Binder notebook: a minibinder against SlyD

The target is SlyD, a bacterial FKBP-type peptidyl-prolyl cis-trans isomerase.

Target sequence: MKSIKYNSTVLLNYSLKGNDNLFESTFDKEPIRITIGKSKMPQIIEASLYGLKRGDKKEYSFDSKEIFGKYDQDKVITTKRDLLKHYKNVESGDIIETFQDDKSCFVTVLEVSDKDIVIDMNHPLSDKNVKFRVEIIEIDDET

Starting binder sequence, the first parent sequence: GRRKFLFLNKNDKDILYALEEDPDDPDLYKLWKLVKDKDGVFDYQDDPKIMTFEEGLEYIASQ

Backbone model:
């Protein structure tokens, strides 16, 4: 039975949790197909797949900085509340959509006052204990 | 709902851009520039520039 290596094409399900809260999952949707070494997955997550075989189910814990880089305090910014005026009842913990480096990202609202708002533009899983769960469904043949 | 996209300038951490869908024209966006003031608050600098979404991305990238 072949194992995952560089340039393997793999069909898999995965989920990401931060501090025990589900952030993202394919298990309730459709599995994804990736090519190892050429995927958009973070390198440390992709590296955890090496050596796995069809039918393998694994769970890994990561320090978030290994996936998303070091937490950057300069991405915690204070701005005017009317920047978010179209969102009703903006509260601490709310998420808004943004772009960083041409990728769609989400940011977290940390504090709200009458005139100002503090937002964290780091990835929502930054500074969290990240759990990656994966199920290998199929490894394509190299015919 | 109208979408608003936020971009922290990679070359100057004191600059934030926002692209906001123009309520008067669905093909256009308002590009806002916000600059960190003496109190550490990002505040609007000037009136918005009006452009397409792609023009806005190009403008921000050139900064």
């Amino acid at each position: 039975m072949k194992s995952i290596k560089y340039n393997s094409t793999v069909l898999l399900n995965y989920s990401l949790k931060g501090n025990d809260n589900l952030f993202e999952s394919t298990f309730d949707k459709e599995p994804i197909r990736i090519t190892i070494g050429k995927s958009k997955m973070p390198q440390i997550i992709e590296a955890s797949l090496y050596g796995l075989k069809r039918g393998d189910k694994k769970e890994y814990s990561f320090d978030s900085k290994e996936i998303f880089g070091k937490y950057d305090q300069d991405k915690v910014i204070t701005t005017k509340r009317d920047l978010l005026k179209h969102y009703k009842n903006v509260e601490s913990g709310d998420i808004i959509e943004t772009f960083q480096d041409d990728k769609s990202c989400f940011v977290t609202v940390l504090e709200v006052s009458d005139k100002d708002i503090v937002i964290d533009m780091n990835h929502p899983l930054s500074d969290k204990n990240v759990k990656f769960r994966v199920e290998i469904i199929e490894i394509d043949d190299e015919t | 709902g109208r979408r608003k996209f936020l971009f922290l300038n990679k070359n100057d951490k004191d600059i934030l851009y926002a692209l906001e869908e123009d309520p008067d024209d669905p093909d256009l966006y308002k590009l806002w520039k916000l600059v960190k003031d003496k109190d550490g608050v990002f505040d609007y600098q000037d009136d918005p520039k009006i452009m397409t979404f792609e023009e806005g991305l190009e403008y921000i990238a050139s900064q």

Every structure and every binding outcome in these notes is computed, not measured at the bench, so whether any of these designs really binds is unknown.

Step 1 is Lys13Tyr + Asp43Asn. In the parent sequence, binder Lys13 sits in a loop and forms a salt bridge with the target's Asp74, while binder Asp43, on the fourth strand, lies against the target's Lys80. The double mutant is predicted to grip the target less tightly, so the parent sequence stays. The model gives no reliable placement for either new side chain. Both mutations remove a charge that faces an opposite charge on the target, which may be the cause, but the pair cannot be separated here.

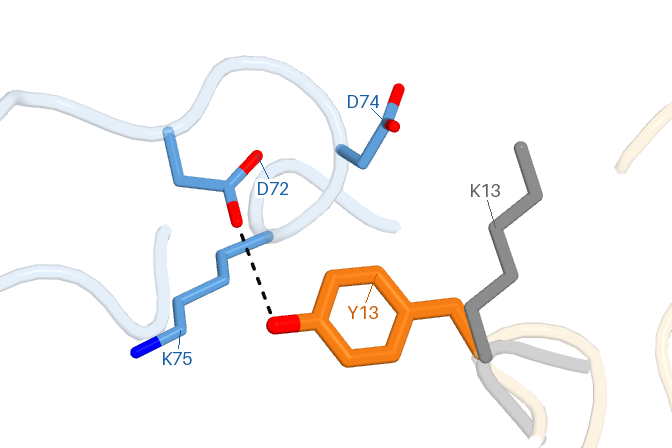
Lys13Tyr beside the target's Asp72, Asp74 and Lys75, with the old side chain in gray, the new one in orange and the target's residues in blue. In every panel, a dashed line is a polar contact in that particular model; the text counts only contacts that most of the models share.

Step 2 is Leu34Lys + Phe42Gly. Binder Leu34, on the third strand, only grazes the target's Thr79. Binder Phe42, on the fourth strand, packs on the target's Ile77 and Thr79, and its backbone hydrogen-bonds with the target strand at Thr78, Thr79 and Lys80. Versus the parent sequence, the double mutant is predicted to bind worse, and it is not carried forward. Its contacts cannot be read with confidence. Glycine has no side chain to replace the lost ring, a likely part of the trouble, though Leu34Lys may contribute.

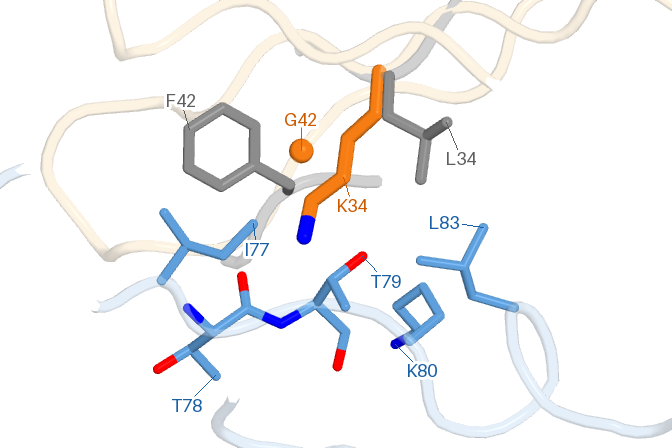
Phe42Gly and Leu34Lys, laid onto the earlier design's pose, near the target's Ile77, Thr78, Thr79, Lys80 and Leu83.

Step 3 is Arg3Asp + Leu6Val. Binder Arg3, in the loop before the first strand, has no steady contact with the target; binder Leu6, on that strand, packs on the target's Leu83 and Thr98. The pair likely makes the binder neither tighter nor looser, by prediction, and the parent sequence stays. Asp3 now hydrogen-bonds to the target's His86, and Val6 touches the target's Leu83 and Met121 but no longer Thr98. Binder Leu16 also loses Met121. These gains and losses may roughly cancel.

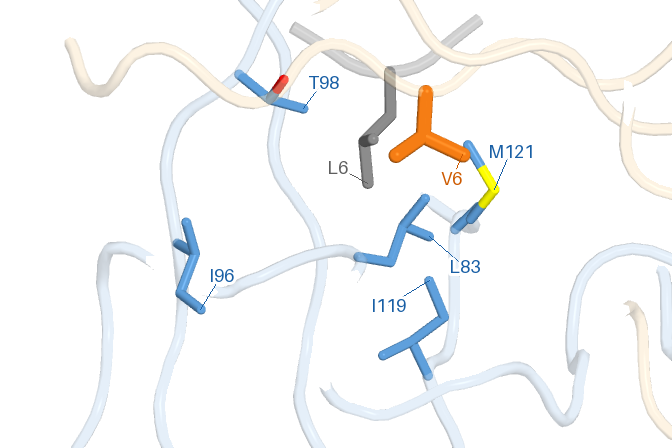
Leu6Val near the target's Leu83, Ile96, Thr98, Ile119 and Met121.

Step 4 is Leu16Phe. Binder Leu16, on the second strand, packs on the target's Ile77 and Met121. On the target, the predicted result is a probable wash, so leucine stays in the parent sequence. Phe16 keeps both contacts and adds the target's Leu83. One greasy side chain replaces another, which probably explains why so little changes; the extra contact brings no predicted gain.

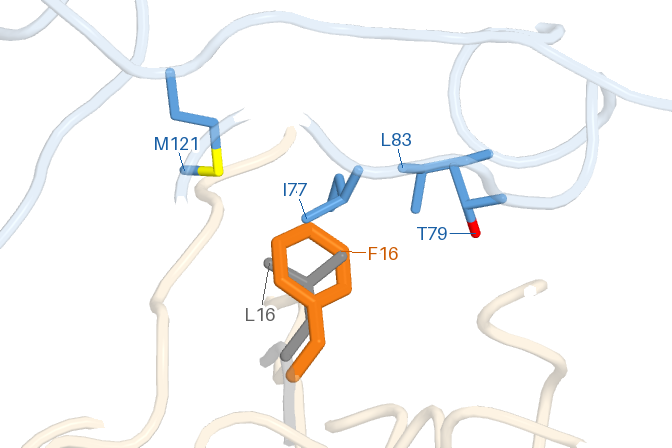
Leu16Phe among the target's Ile77, Thr79, Leu83 and Met121.

Step 5 is Phe42Tyr, at the fourth-strand position that packs on the target's Ile77 and Thr79 and pairs through its backbone with the target strand. The mutation is predicted to spare affinity for the target, and phenylalanine stays. Tyr42 holds the same packing and most of the backbone hydrogen bonds, losing only the one with the target's Lys80. The aromatic ring is still there, which is likely what matters; the added hydroxyl finds no recorded partner.

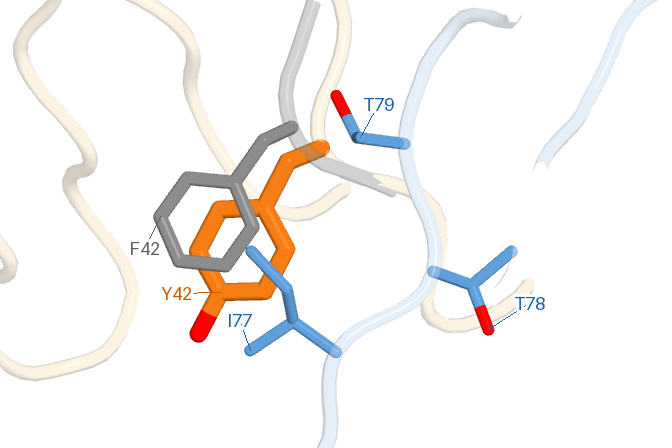
Phe42Tyr against the target's Ile77, Thr78 and Thr79.

Step 6 is Lys13Met, which takes the charge off the loop residue that pairs with the target's Asp74. Predicted binding under this mutation is preserved, and the parent sequence keeps its lysine. Met13 still rests against the target's Asp74, but the salt bridge is gone. The model seems to place little value on this single charge pair, perhaps because the side chain's length still allows contact.

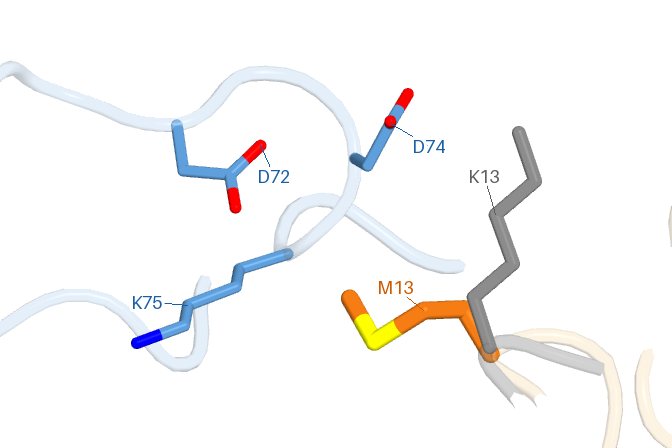
Lys13Met beside the target's Asp72, Asp74 and Lys75.

Step 7 is Lys4Met + Asp43Tyr. Binder Lys4, on the first strand, lies on the target's Leu83 and His86, and its side chain hydrogen-bonds to the backbone of Leu83. Binder Asp43 again faces the target's Lys80. The double mutant is predicted to grip the target less tightly, so neither change is kept. No trustworthy contacts emerge for either new residue. Losing the negative charge opposite the target's Lys80 is one plausible cause, but the step does not show which mutation does the harm.

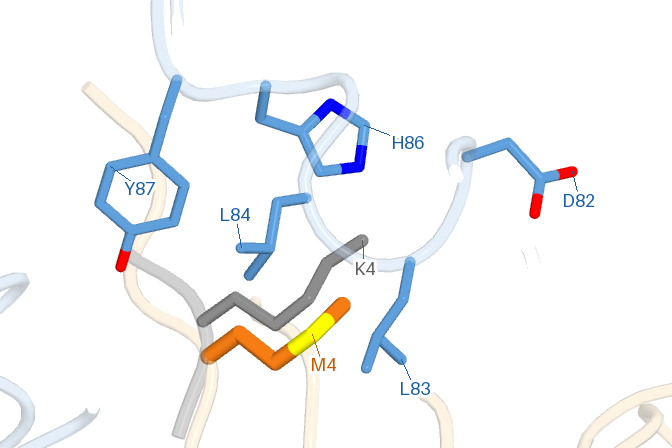
Lys4Met near the target's Asp82, Leu83, Leu84, His86 and Tyr87.

Step 8 is Gly1Pro + Arg2Pro, at the binder's very start. Binder Gly1 has no steady contact with the target, and binder Arg2 only brushes the target's His86. Versus the parent sequence, the double mutant is predicted to bind better, and both prolines join the parent sequence. Pro1 now packs on the target's His86 and Tyr87, and Pro2 on His86. Proline is compact and fairly rigid, so a loose end may become a steadier surface against these two rings.

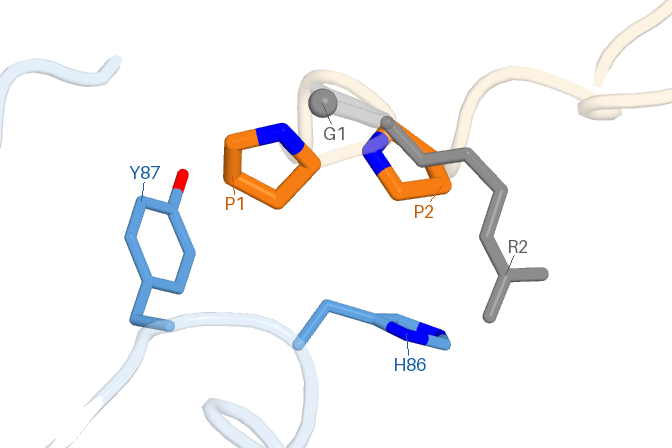
Arg2Pro and Gly1Pro against the target's His86 and Tyr87.

Step 9 is Lys13Arg + Tyr44Phe. Binder Lys13 still pairs with the target's Asp74, and binder Tyr44, at the end of the fourth strand, packs on the target's Lys80. The pair likely makes the binder tighter than the parent sequence, by prediction, and both mutations are carried forward. Arg13 forms salt bridges with the target's Asp72 and Asp74, while Phe44 reaches the target's Lys80, Asp82 and Leu83. A charge shared between two acids and a less polar ring near Leu83 both make sense, but the credit cannot be divided.

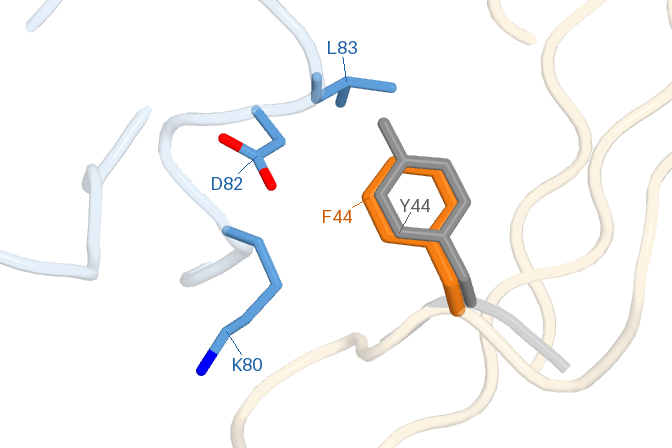
Tyr44Phe near the target's Lys80, Asp82 and Leu83.

Step 10 is Pro2Arg, which returns the original residue to position 2 while Pro1 stays. Pro2 packs on the target's His86. On the target, this is a probable impairment by prediction, and the proline stays. Arg2 still packs on His86 and even gains a hydrogen bond to it, but binder Pro1 loses the target's Tyr87. The new polar contact apparently does not repay what the flexible arginine disturbs.

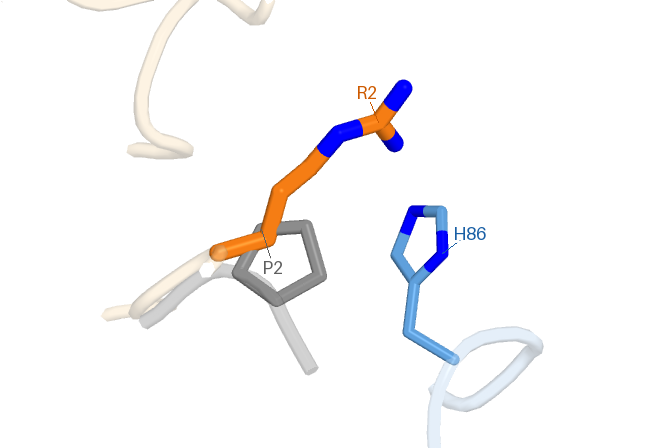
Pro2Arg beside the target's His86.

Step 11 is Arg13Glu + Val41Asn. Binder Arg13 bridges the target's Asp72 and Asp74; binder Val41, on the fourth strand, packs on the target's Thr78 and Thr79. The double mutant is predicted to compromise affinity severely, and the parent sequence stands. Neither new residue has a dependable position. Glu13 would put a negative charge near two others, which should repel, and Asn41 swaps a greasy side chain for a polar one; either or both may be responsible.

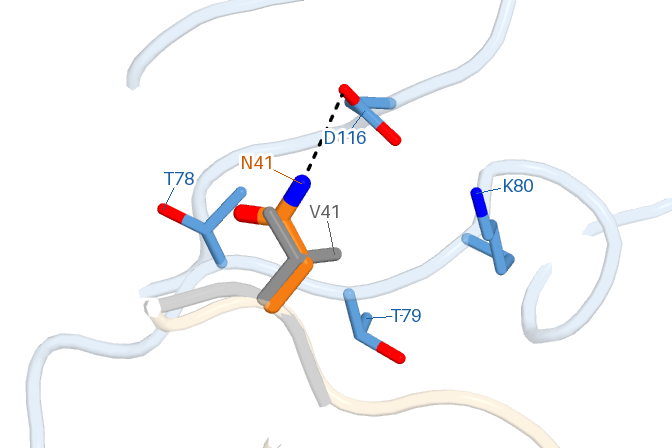
Val41Asn near the target's Thr78, Thr79, Lys80 and Asp116.

Step 12 is Phe42Tyr + Asp43Ala. Phe42 packs on the target's Ile77 and Thr79 and pairs with its strand, and Asp43 lies on the target's Lys80. Predicted binding under the double mutant is impaired, and neither change is kept. Tyr42 reproduces the contacts of Phe42, and Ala43 still touches Lys80, though without a charge to offer it. Since Phe42Tyr alone is even in step 5, suspicion falls on Asp43Ala, but that comparison was made on an earlier parent sequence.

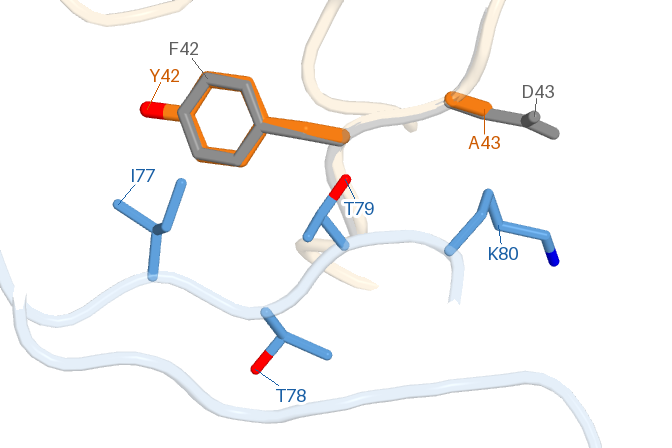
Phe42Tyr and Asp43Ala against the target's Ile77, Thr78, Thr79 and Lys80.

Step 13 is Glu20Gly. Binder Glu20, on the second strand, comes only faintly near the target's Lys85 and His86. The glycine form is predicted to grip the target just as tightly, and the parent sequence keeps its glutamate. Gly20 has no steady contact with the target. Little was held here, so there was probably little to lose.

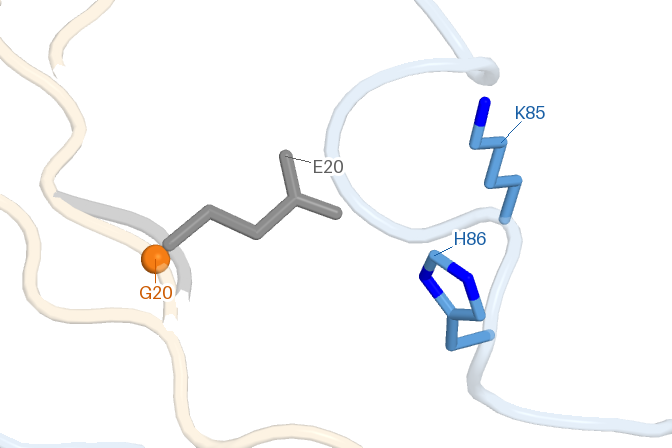
Glu20Gly near the target's Lys85 and His86.

Step 14 is Phe42Ile, replacing the ring on the target's Ile77 and Thr79 with a branched aliphatic side chain. Versus the parent sequence, it is predicted to bind far worse, and phenylalanine stays. The variant's contacts cannot be read reliably. Isoleucine is greasy too, so hydrophobicity alone does not seem to be enough; the flat aromatic ring is the likelier requirement.

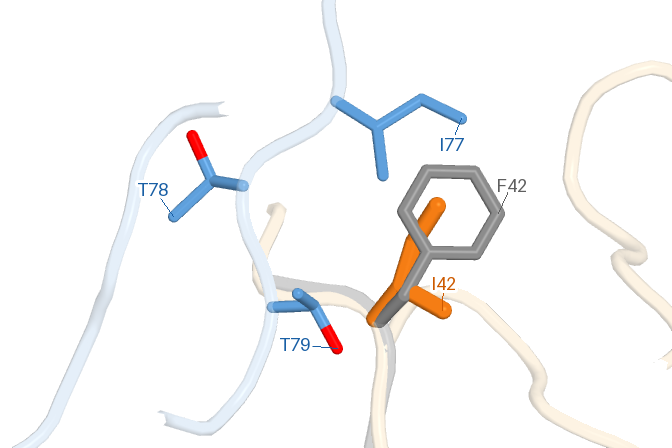
Phe42Ile against the target's Ile77, Thr78 and Thr79.

Step 15 is Phe42Leu, another aliphatic replacement at the same place. By prediction it likely makes the binder much looser than the parent sequence, which is unchanged. Yet Leu42 still packs on the target's Ile77 and Thr79 and keeps the backbone hydrogen bonds. The visible losses lie elsewhere: binder Pro1 leaves the target's Tyr87, and binder Lys4 gives up its packing on Leu83 and its backbone pairing with Phe99. The missing ring fits the result, but the local contacts alone do not explain its size.

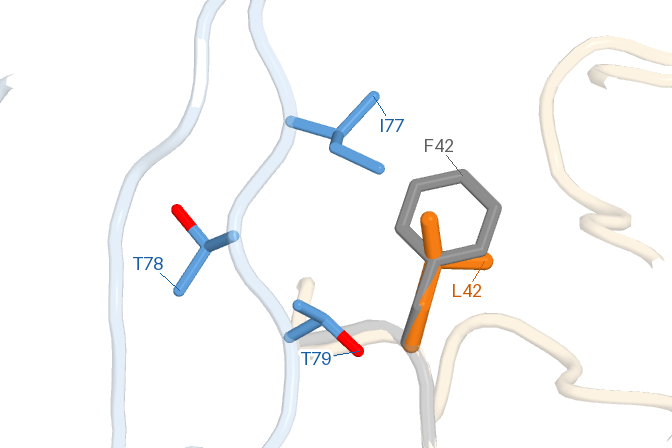
Phe42Leu against the target's Ile77, Thr78 and Thr79.

Step 16 is Glu20Val + Phe42Leu. Glu20 barely reaches the target's Lys85 and His86, whereas Phe42 has the packing and strand pairing already described. On the target, the prediction is a probable and large impairment, and neither mutation is kept. No firm contacts can be assigned. Phe42Leu alone already gives a large predicted loss, so it could account for this one; what Glu20Val adds is unclear.

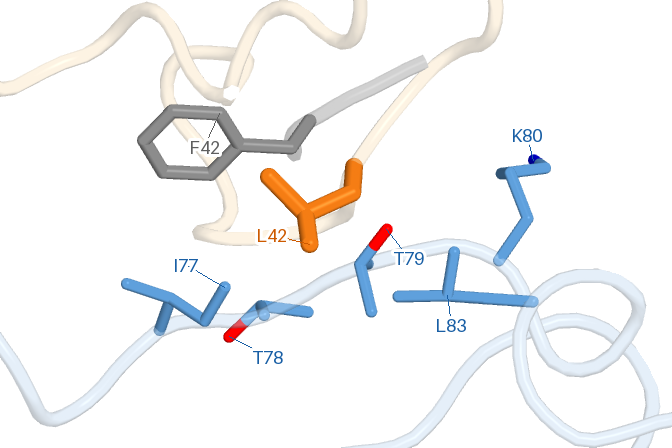
Phe42Leu, laid onto the earlier design's pose, near the target's Ile77, Thr78, Thr79, Lys80 and Leu83.

Step 17 is Leu8Gln + Phe42Asn. Binder Leu8, on the first strand, packs on the target's Asp74, and Phe42 on Ile77 and Thr79. The double mutant is predicted to compromise affinity heavily, and the parent sequence stays. Gln8 gains a side-chain hydrogen bond to the backbone of the target's Asp74 and touches Ile77; Asn42 keeps the old residue's partners. Binder Leu16, however, loses the target's Ile77. Two greasy side chains become polar, a likely cost that the new hydrogen bond does not cover.

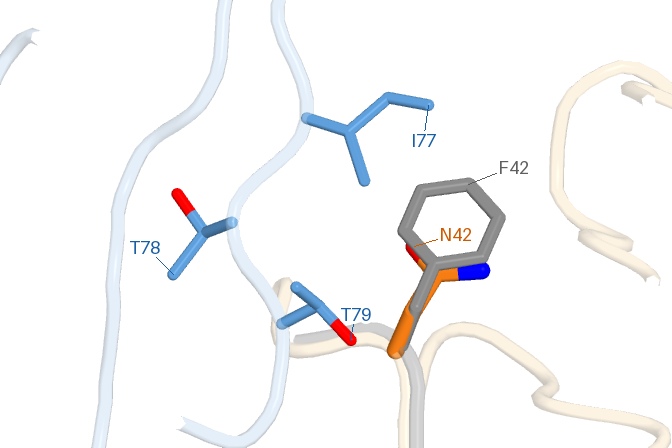
Phe42Asn against the target's Ile77, Thr78 and Thr79.

Step 18 is Ala18Arg. Binder Ala18, on the second strand, sits close to the target's Leu83 with hardly any contact. Predicted binding under this mutation is badly impaired, and alanine stays. Arg18 has no dependable placement. A long, charged side chain probably does not fit where a tiny one sat near a greasy residue.

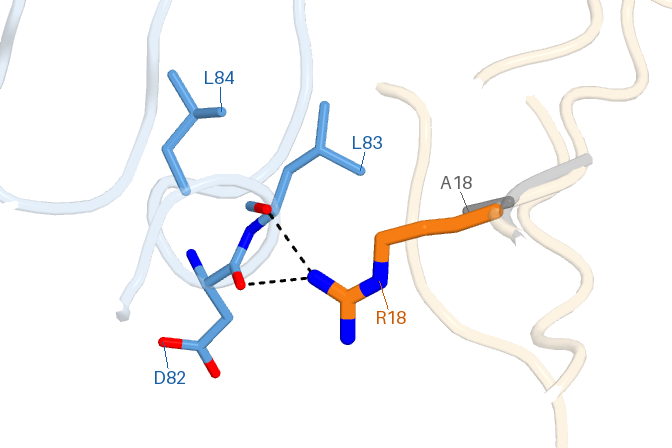
Ala18Arg near the target's Asp82, Leu83 and Leu84.

Step 19 is Lys4Ile. Binder Lys4 packs on the target's Leu83, hydrogen-bonds to that residue's backbone through its side chain, and pairs backbone to backbone with the target's Phe99. The isoleucine form is predicted to grip the target more tightly, and it enters the parent sequence. Ile4 packs on the target's Leu83 and Tyr87, and its backbone hydrogen-bonds to Thr98. Nearby, Pro2's backbone bonds to Tyr87, and Arg3's side chain bonds to the backbone of Phe99. A greasy side chain likely suits Leu83 and Tyr87 better than a charged one.

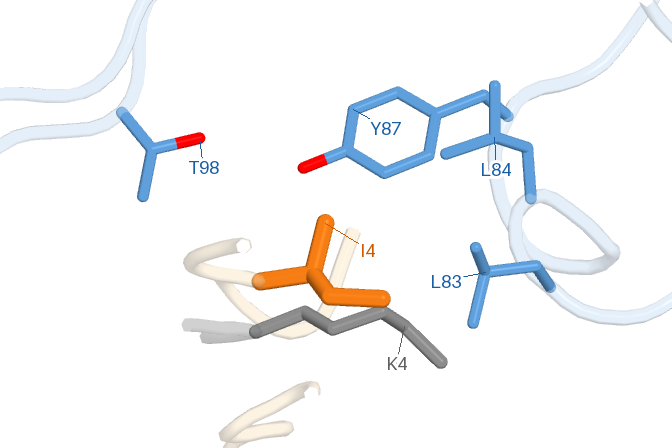
Lys4Ile near the target's Leu83, Leu84, Tyr87 and Thr98.

The best design overall is this last parent sequence, which carries Gly1Pro, Arg2Pro, Lys4Ile, Lys13Arg and Tyr44Phe and is predicted to bind far better than the starting binder.

Final binder sequence: PPRIFLFLNKNDRDILYALEEDPDDPDLYKLWKLVKDKDGVFDFQDDPKIMTFEEGLEYIASQ

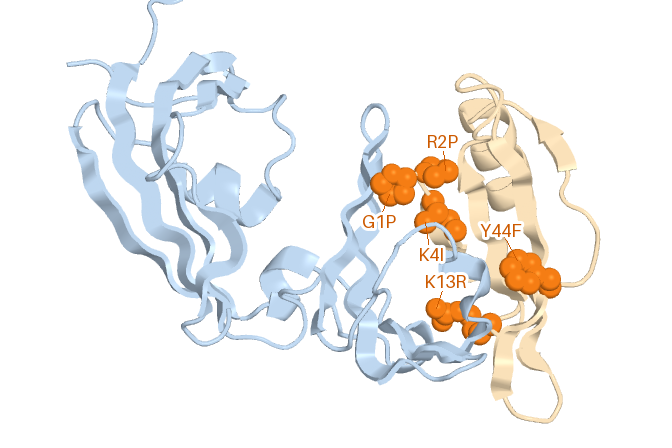
The whole final complex, with the target in pale blue, the binder in pale orange and the side chains that differ from the start as orange spheres.

What the predictions favor for this target is a greasy, strand-paired core with charges placed at its edges. Position 42 is the clearest case: it wants an aromatic ring over the target's Ile77 and Thr79. Tyrosine matches phenylalanine when tested alone, while isoleucine and leucine each cost a great deal. Position 4 favors isoleucine against the target's Leu83 and Tyr87, and position 16 accepts leucine or phenylalanine beside Ile77 and Met121. Position 18 should stay small, since arginine there is strongly disfavored.

At the binder's start, prolines suit the target's His86 and Tyr87, and the proline at position 2 is favored over arginine even though arginine gains a hydrogen bond. At position 13, a positive charge suits the target's Asp72 and Asp74. Methionine in place of the original lysine is no worse, so the charge is helpful at most, and a negative one is best avoided. Phenylalanine at position 44 arrived together with Arg13, so its own share is unknown.

Some lessons stay tentative. Every change tried at Asp43, facing the target's Lys80, came with a partner and fared worse, so keeping the acid is the cautious choice. Polar replacements at positions 8, 34 and 41 also failed only in pairs. Binder Phe5, Phe53 and Leu57 touch the target around Gln100 and Lys103 in the final model but were never varied, so their importance remains untested.